# Antibody edits against a Streptobacillus PRD domain-containing protein

Target, a PRD domain-containing protein from Streptobacillus: MENLKMRVDILKQAGVIDENISSNVLKVIDMFKDKYNISLNEENGSMLVTHLTMMLKRMRDGESINPLESEELEELKTFTVYENAKDIYSKIEESINQKIDENEHGFMMTHLVTLLGGN

Starting antibody Fv, numbered sequentially along its heavy (H:) and light (L:) chains: VH: QVQLQQPGAELVKPGASVKLSCKASGYTFTSYALHWVKQRPGHGLEWIGEILPRYGLINYNEKIQKKATLTADKSSSTAFMQLSSLTSEDSAVYYCARPESSGGLAVWGAGTTVTVSS VL: DILLTQSPAILSVSPGERVSFSCRASQSVGNYLHWYQQRTNGSPRLLIKYASKLESGIPSRFSGSGSGTDFTLSINSVESEDIANYYCQQSSNGTLTFGSGTKLEIK

A model of the two together, with the target as the first chain:
């Protein structure tokens, strides 16, 4: 957890992200522990935290991406953790006090399903 | 005619490994998770894990000693489970099963009976 | 951990009788509770999904009810082909858990 928080602070100090993005990513890291008893670390959380950080930067900058292919999303929906990932997705939006763009939804769900499942 | 085909039996020695197959037909293999379930004689059903064949993502039952390695071959529409370091506690019927898109394990293989004996 | 407790372990009834199977979860599983039949030497067969939805091809004498922690599978008129073990299974928490089962016997 501390190593991921340090990584976020380094991105802020380097000017890649601002204070608002940095603060929101840290809130989400804490929310995983507080609400789900999931301690994010380099092994389980590096990809998720990086994606969340860059997603928030894209949303701040008004950048859009192409959504996840519909076939990929349909397979994800059959995984046992998919409904749990949907709940977490909603809690992320609550933690950052804003909605995630629709084109980001499938990619964020992929990261959440990966975190909740195994590799 | 959605089907999951499994070999009927495997005889293995203690300490060895076995690779169980589950061949899918009648549906798009890469559109569904594929599950494995263990049943020892006189015991209930125990979930081992699931795999997404397209992504290769795997979710194991972390509450049991990890004996299984799940893989999938998209080109042959076949899921595999390798069981390693076998003991008599691993003698069981092993099922593969597929969910519906809305939940529940709707399609089951006939199961492979693994017998571990010296 | 979510535990599913099925009671009783054995139900013994006469043909034509109504029977109910109980499944209790140690914490709420919402409606993510499914029921299976397993005949001797057979594979599990999905009967009921999402607590109350009858799976296609399952006779209408089977029904399911409940939500949260208390669930019931019912057969309104037992037939001899219903001799089997019955299992509940939850899918609410990213793992699948099966109950210990209830054996149905016909007198």
């Amino acid at each position: 957890m501390e190593n991921l928080k340090m990584r976020v602070d380094i991105l802020k100090q380097a000017g890649v992200i601002d204070e608002n993005i940095s603060s929101n990513v840290l809130k989400v890291i804490d929310m995983f522990k507080d609400k789900y008893n999931i301690s994010l670390n380099e092994e389980n959380g590096s990809m998720l935290v990086t994606h969340l950080t860059m997603m928030l930067k894209r949303m701040r900058d008004g950048e859009s991406i192409n959504p996840l292919e519909s076939e990929e999303l349909e397979e994800l929906k059959t995984f046992t953790v998919y409904e749990n990932a949907k709940d977490i997705y909603s809690k992320i939006e609550e933690s950052i006090n804003q909605k995630i763009d629709e084109n980001e939804h499938g990619f964020m769900m992929t990261h959440l399903v990966t975190l909740l499942g195994g590799n | 005619q959605v089907q999951l085909q499994q070999p009927g039996a495997e005889l293995v020695k203690p300490g060895a490994s076995v690779k169980l197959s589950c061949k899918a037909s009648g549906y798009t293999f890469t559109s569904y998770a594929l599950h494995w379930v263990k049943q020892r004689p006189g015991h209930g059903l125990e979930w081992i894990g699931e795999i997404l064949p397209r992504y290769g993502l795997i979710n194991y039952n972390e509450k049991i000693q990890k004996k299984a390695t799940l893989t999938a071959d998209k080109s042959s529409s076949t899921a595999f489970m390798q069981l390693s370091s076998l003991t008599s506690e691993d003698s069981a019927v092993y099922y593969c099963a597929r969910p519906e898109s809305s939940g529940g394990l709707a399609v089951w293989g006939a199961g492979t009976t693994v017998t571990v004996s010296s | 951990d979510i535990l599913l407790t099925q009671s009783p372990a054995i139900l013994s009834v006469s043909p034509g009788e109504r029977v109910s199977f109980s499944c209790r979860a140690s914490q709420s599983v919402g409606n993510y509770l499914h029921w299976y039949q397993q005949r001797t030497n057979g594979s599990p067969r999905l009967l009921i999904k999402y607590a109350s939805k009858l799976e296609s091809g399952i006779p209408s004498r089977f029904s399911g009810s409940g939500s949260g922690t208390d669930f019931t599978l019912s057969i309104n008129s037992v037939e001899s082909e219903d001799i089997a073990n019955y299992y509940c299974q939850q899918s609410s928490n990213g793992t699948l858990t099966f109950g210990s089962g209830t054996k149905l016997e016909i007198k």

The structures and binding effects described here are plausible, but all are computed rather than measured.

## The light-chain edge and CDR-H2

What does L:S92A do to the starting design?

Prediction: It comes out behind. The CDR-L3 serine only grazes target N84 (target residues carry no prefix), and alanine keeps no steady contact. So small a change hardly explains the loss. The start remains the reference, meaning the best design so far.

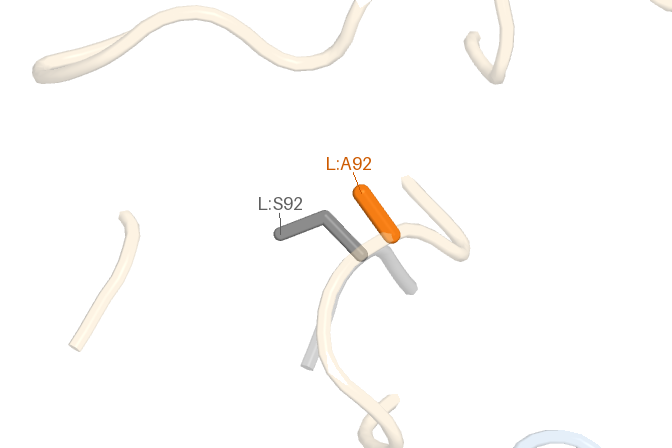
The site of L:S92A, with no target residue near enough to draw; close-ups show old side chains in gray, new ones in orange and target residues in blue. These views use one predicted model apiece and draw its polar contacts as dashes; the text goes by what most predictions agree on, which may be fewer bonds.

How do H:Y32D, H:L52D, H:R54S and L:Y32S fare together?

Prediction: The variant falls far behind and cannot be placed reliably on the target. In the reference, H:L52 rests against E75 and F79, H:R54 forms a salt bridge with E71, L:Y32 hydrogen-bonds to E83, and H:Y32 skims E75 and T78. Adding two negative charges and removing a positive one probably suits this acidic surface poorly, though no single edit can be blamed.

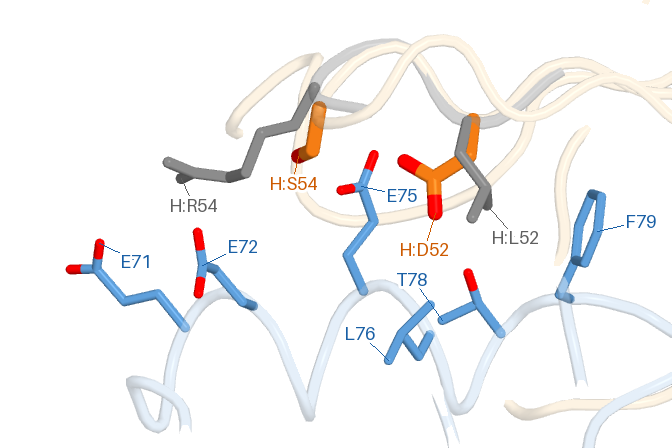
H:L52D and H:R54S laid onto the earlier pose, near E71, E72, E75 and F79.

What happens with L:S91Y?

Prediction: This variant comes out far behind. The CDR-L3 serine lightly touches T80, whereas the tyrosine version has no dependable binding pose. There may be too little room here for an aromatic ring.

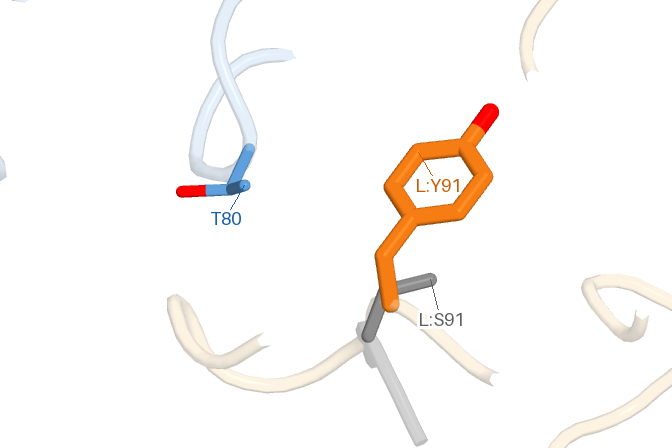
L:S91Y beside target T80.

What is the effect of H:L52A, in CDR-H2?

Prediction: It comes out ahead and becomes the reference. Alanine still sits against E75 and F79, and new contacts appear nearby. H:S31 makes a backbone-to-backbone hydrogen bond with E75, H:Y32 leans on T78, and H:Y55 hydrogen-bonds to the backbone of E72. The smaller side chain may let the neighbouring loops settle closer.

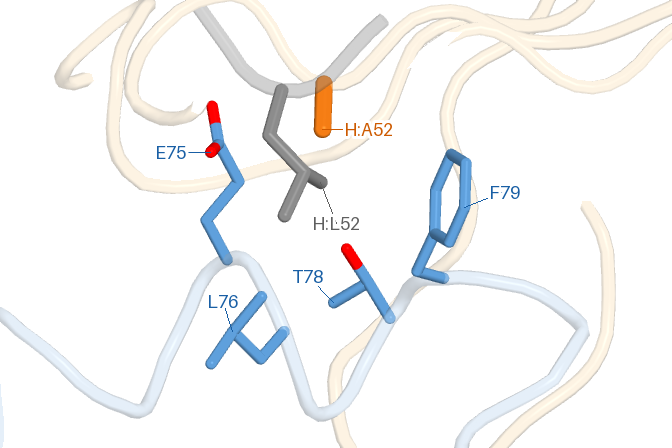
H:L52A with target E75, L76, T78 and F79.

## The loops around target T78

How does the combination of H:S31Y, H:R54N, H:P99S and L:G94Y compare?

Prediction: It lands behind the reference. H:Y31 lies against E71, giving up the serine's contact with E74 and backbone bond to E75. H:N54 keeps a backbone bond to E75 but loses touch with E72. H:S99 adds a hydrogen bond to the T78 backbone, and L:Y94 trades glycine's backbone bond to N84 for packing against V81, N84 and L116. The new contacts evidently do not offset the costs, which cannot be divided among the edits.

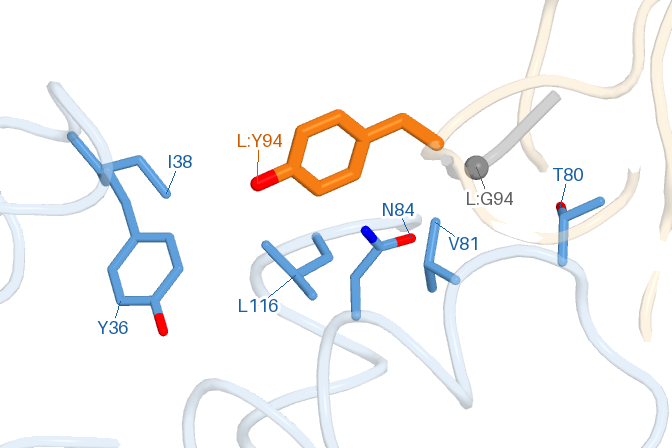
L:G94Y among target residues including V81, N84 and L116.

What about H:P99Q alone?

Prediction: The variant ends up far behind. Both residues sit against T78, so the contacts offer no explanation. Proline's rigid ring may hold the base of CDR-H3 in a useful shape, which would also fit the setback when serine was among the edits.

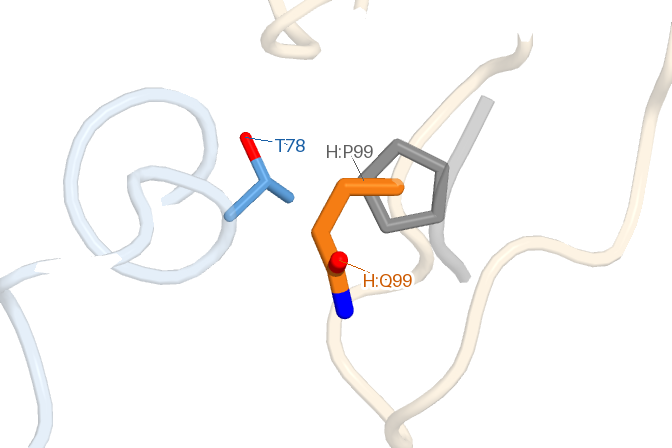
H:P99Q next to target T78.

## CDR-H2 and the target's C-terminal end

What follows from H:Y55R, H:L57I, H:I58T and H:S102P?

Prediction: Together they come out ahead, and all four carry forward. H:R55 forms a salt bridge with E72 and keeps the tyrosine's contact with T110, while losing its backbone-mediated bonds with E72 and E75 and its contact with L76. H:I57 covers F79 as leucine did. Where isoleucine only brushed F79 and G117, H:T58 makes two hydrogen bonds with N119, one through its backbone. Neither residue at H:102 holds a steady contact. Elsewhere, H:N59 reaches G117 and L:Y32 loses its hydrogen bond to E83. The charge pairing and N119 bonds are plausible contributors, but neither is isolated.

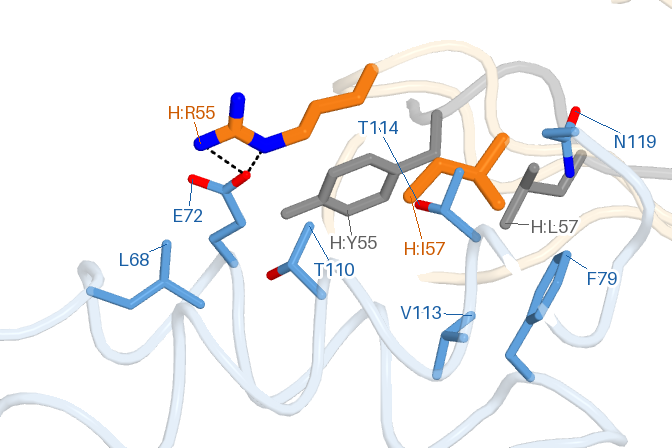
H:Y55R and H:L57I, with target residues including E72, F79, T110 and V113.

## CDR-L1 and CDR-H1

How does L:Y32K fare?

Prediction: Lysine comes out ahead and joins the reference. Like the tyrosine, it lies against E83, and no salt bridge appears. A positive charge near this glutamate may help through longer-range attraction, although the contacts do not show it.

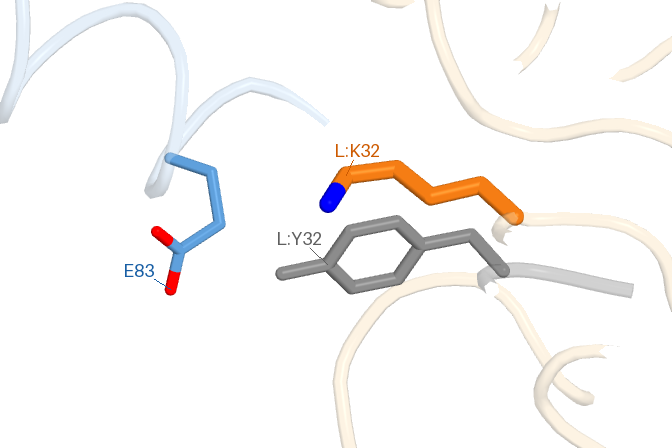
L:Y32K beside target E83.

What does H:L34M do?

Prediction: It comes out about level, and leucine stays. Neither side chain at this CDR-H1 position holds a contact with the target, so exchanging similar hydrophobic residues probably leaves the binding surface much as it was.

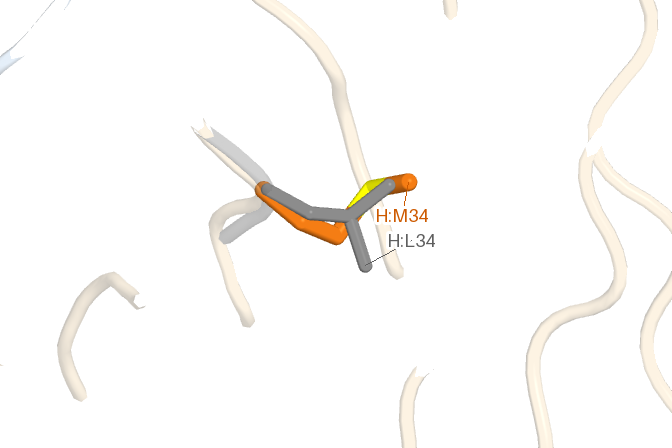
The site of H:L34M, with no target residue close enough to be drawn.

## The patch around target F79 and its rim

What happens when H:A52L is paired with L:S92A?

Prediction: The pair moves ahead and is adopted. H:L52 adds L76 to alanine's contacts with E75 and F79, while L:A92 gives up a faint touch on N84. H:R54 gains a salt bridge with E75, and H:Y32 loses its packing on T78.

Earlier comparisons favored alanine at H:52 and serine at L:92, so an edit's value can depend on its surroundings. Leucine may fit better in the remodelled CDR-H2, but the two edits are not separated here.

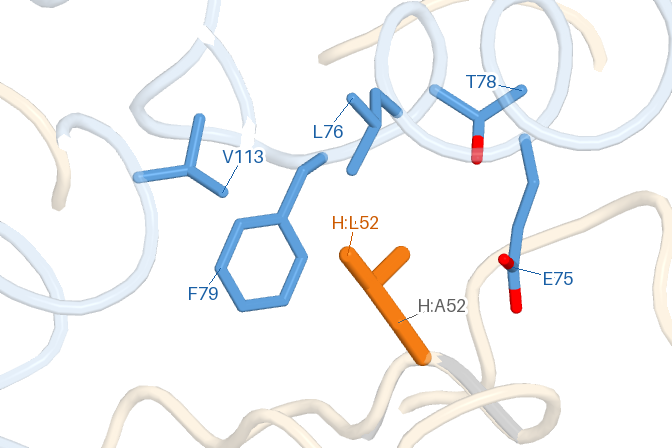
H:A52L with target E75, L76, F79 and V113.

What is the result of H:R55P?

Prediction: Proline puts the design far behind. The salt bridge to E72 and the contact with T110 vanish, leaving only a glancing touch on E75. Proline lacks the reach of either arginine or the original tyrosine, and it may also distort the loop.

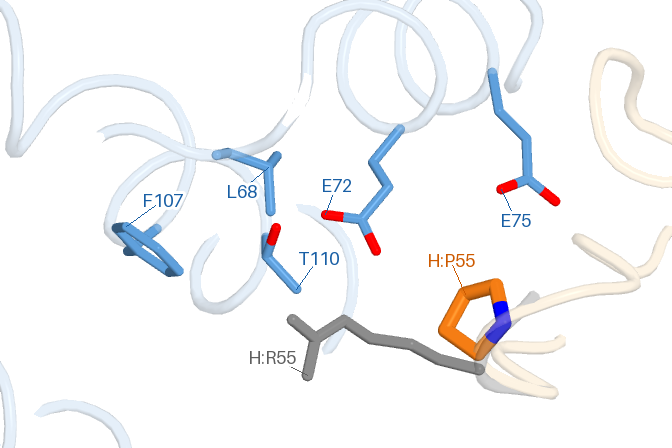
H:R55P with target residues including E72, E75 and T110.

How does H:P102A, in CDR-H3, compare?

Prediction: The two come out roughly even, so proline is kept. In the current reference it rests on T78, while alanine skims K77, T78, F79 and T80. The ring itself seems to matter little here, unlike at H:99.

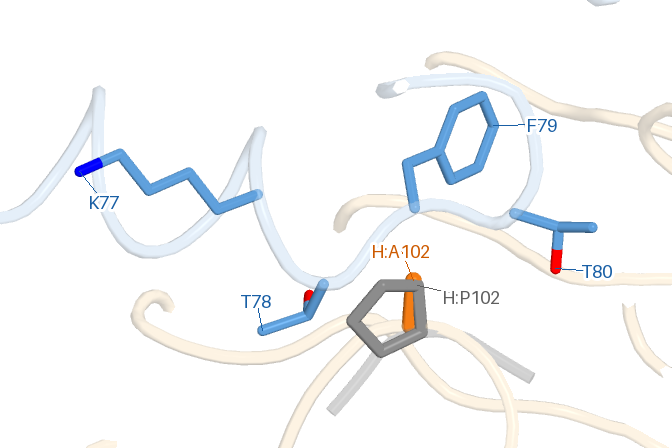
H:P102A near target K77, T78, F79 and T80.

What do H:R55Y, H:I57L, H:T58I and L:S91N do together?

Prediction: This variant trails far behind. H:Y55 lies against E75 and L76, without the E72 salt bridge. H:L57 keeps F79 but exchanges V113 for T114, and H:I58 replaces the N119 bonds with one backbone bond to G118. Contacts from H:L52 to L76 and from H:N59 to G117 also disappear, while H:R54 gains packing on E75 and L:K32 on E83.

Undoing the three CDR-H2 edits plausibly costs something. However, L:N91 may share the blame: it grazes T80 just as serine does, but tyrosine fared badly at this position.

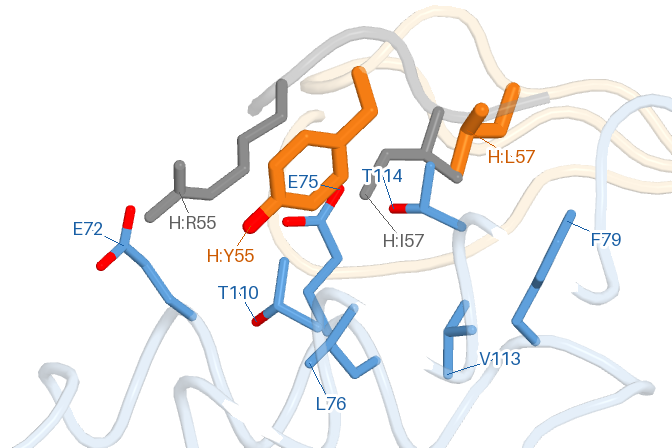
H:I57L and H:R55Y with target residues including E72, F79, V113 and T114.

How does the set H:Y32P, H:L52F, H:R54H and H:P102R fare?

Prediction: It comes out far behind the reference. H:P32 sits more firmly on T78 than tyrosine did, and H:F52 touches the same three residues as leucine. H:H54 still contacts E72 and hydrogen-bonds to E75, but the salt bridges to E71 and E75 are gone. H:R102 leaves T78 for K77 and pairs with E83, which brings it close to the like-charged K86. The lost bridges and this repulsion are reasonable suspects, though neither is tested alone.

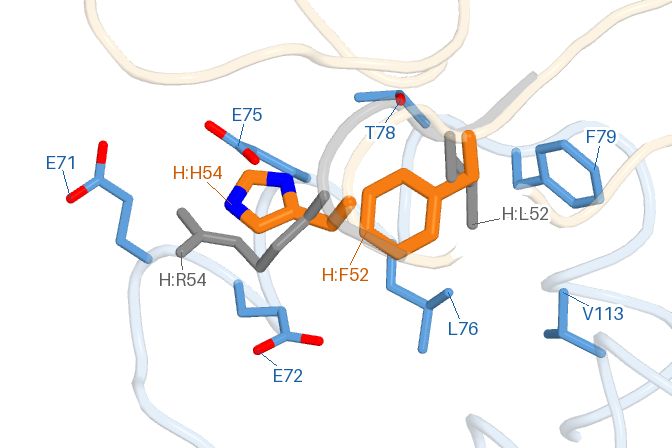
H:L52F and H:R54H with target residues including E71, E72, E75 and F79.

What does H:T30K change?

Prediction: It comes out neither clearly ahead nor behind, and threonine stays. Both residues at this CDR-H1 position only skim E75, although H:R54 gains packing against E71 and E75. The lysine forms no salt bridge, suggesting that a positive charge near the acidic patch is not always enough.

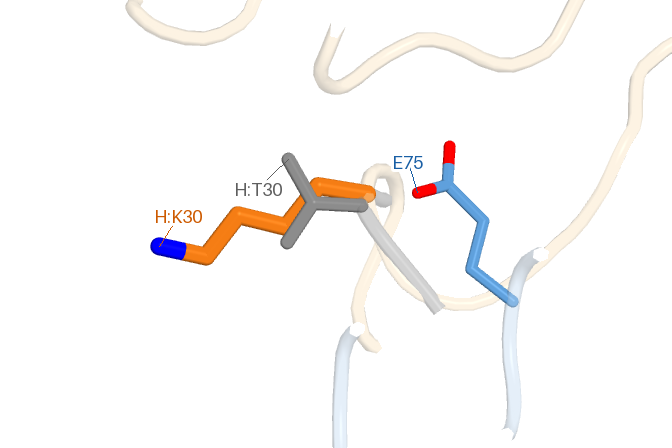
H:T30K near target E75.

## The complete interface

Which design is best overall?

The reference produced by H:A52L with L:S92A comes out far ahead of the start in the prediction, with a confidently modelled interface. It carries H:Y55R, H:L57I, H:I58T, H:S102P, L:Y32K and L:S92A, and H:52 is back to its original leucine.

Its sequence is: VH: QVQLQQPGAELVKPGASVKLSCKASGYTFTSYALHWVKQRPGHGLEWIGEILPRRGITNYNEKIQKKATLTADKSSSTAFMQLSSLTSEDSAVYYCARPESPGGLAVWGAGTTVTVSS VL: DILLTQSPAILSVSPGERVSFSCRASQSVGNKLHWYQQRTNGSPRLLIKYASKLESGIPSRFSGSGSGTDFTLSINSVESEDIANYYCQQSANGTLTFGSGTKLEIK

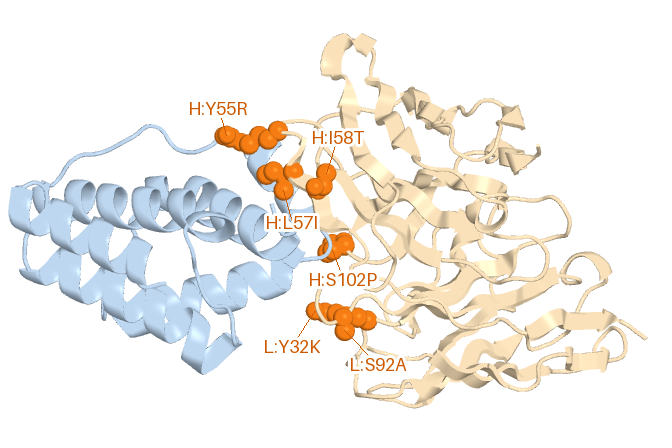
The whole final complex, with the target in pale blue, the binder in pale orange and side chains that differ from the start as orange spheres.

What does this target want from a binder?

The predictions favor an interface led by CDR-H2, with long, positive side chains facing the acidic helix. H:R54 pairs with E71 and E75, and H:R55 with E72. Beside them, aliphatic H:L52 and H:I57 cover F79 and reach L76 and V113, although the preferred size at H:52 depends on context. Small, polar H:T58 hydrogen-bonds to N119, and H:N59 touches F79 and G117.

Three unedited residues hold target T78 to T80 at both the start and the finish. H:A33 makes a backbone bond to T78, H:E50 hydrogen-bonds to T80, and L:L96 rests against T80. The predictions also favor proline at H:99, a small serine at L:91, and lysine over tyrosine at L:32.

The clearest things to avoid are proline at H:55, glutamine at H:99 and a bulky ring at L:91. Adding acidic residues near E75, replacing H:R54 and putting arginine near target K86 also look unfavorable in the models, though that evidence comes only from combined edits.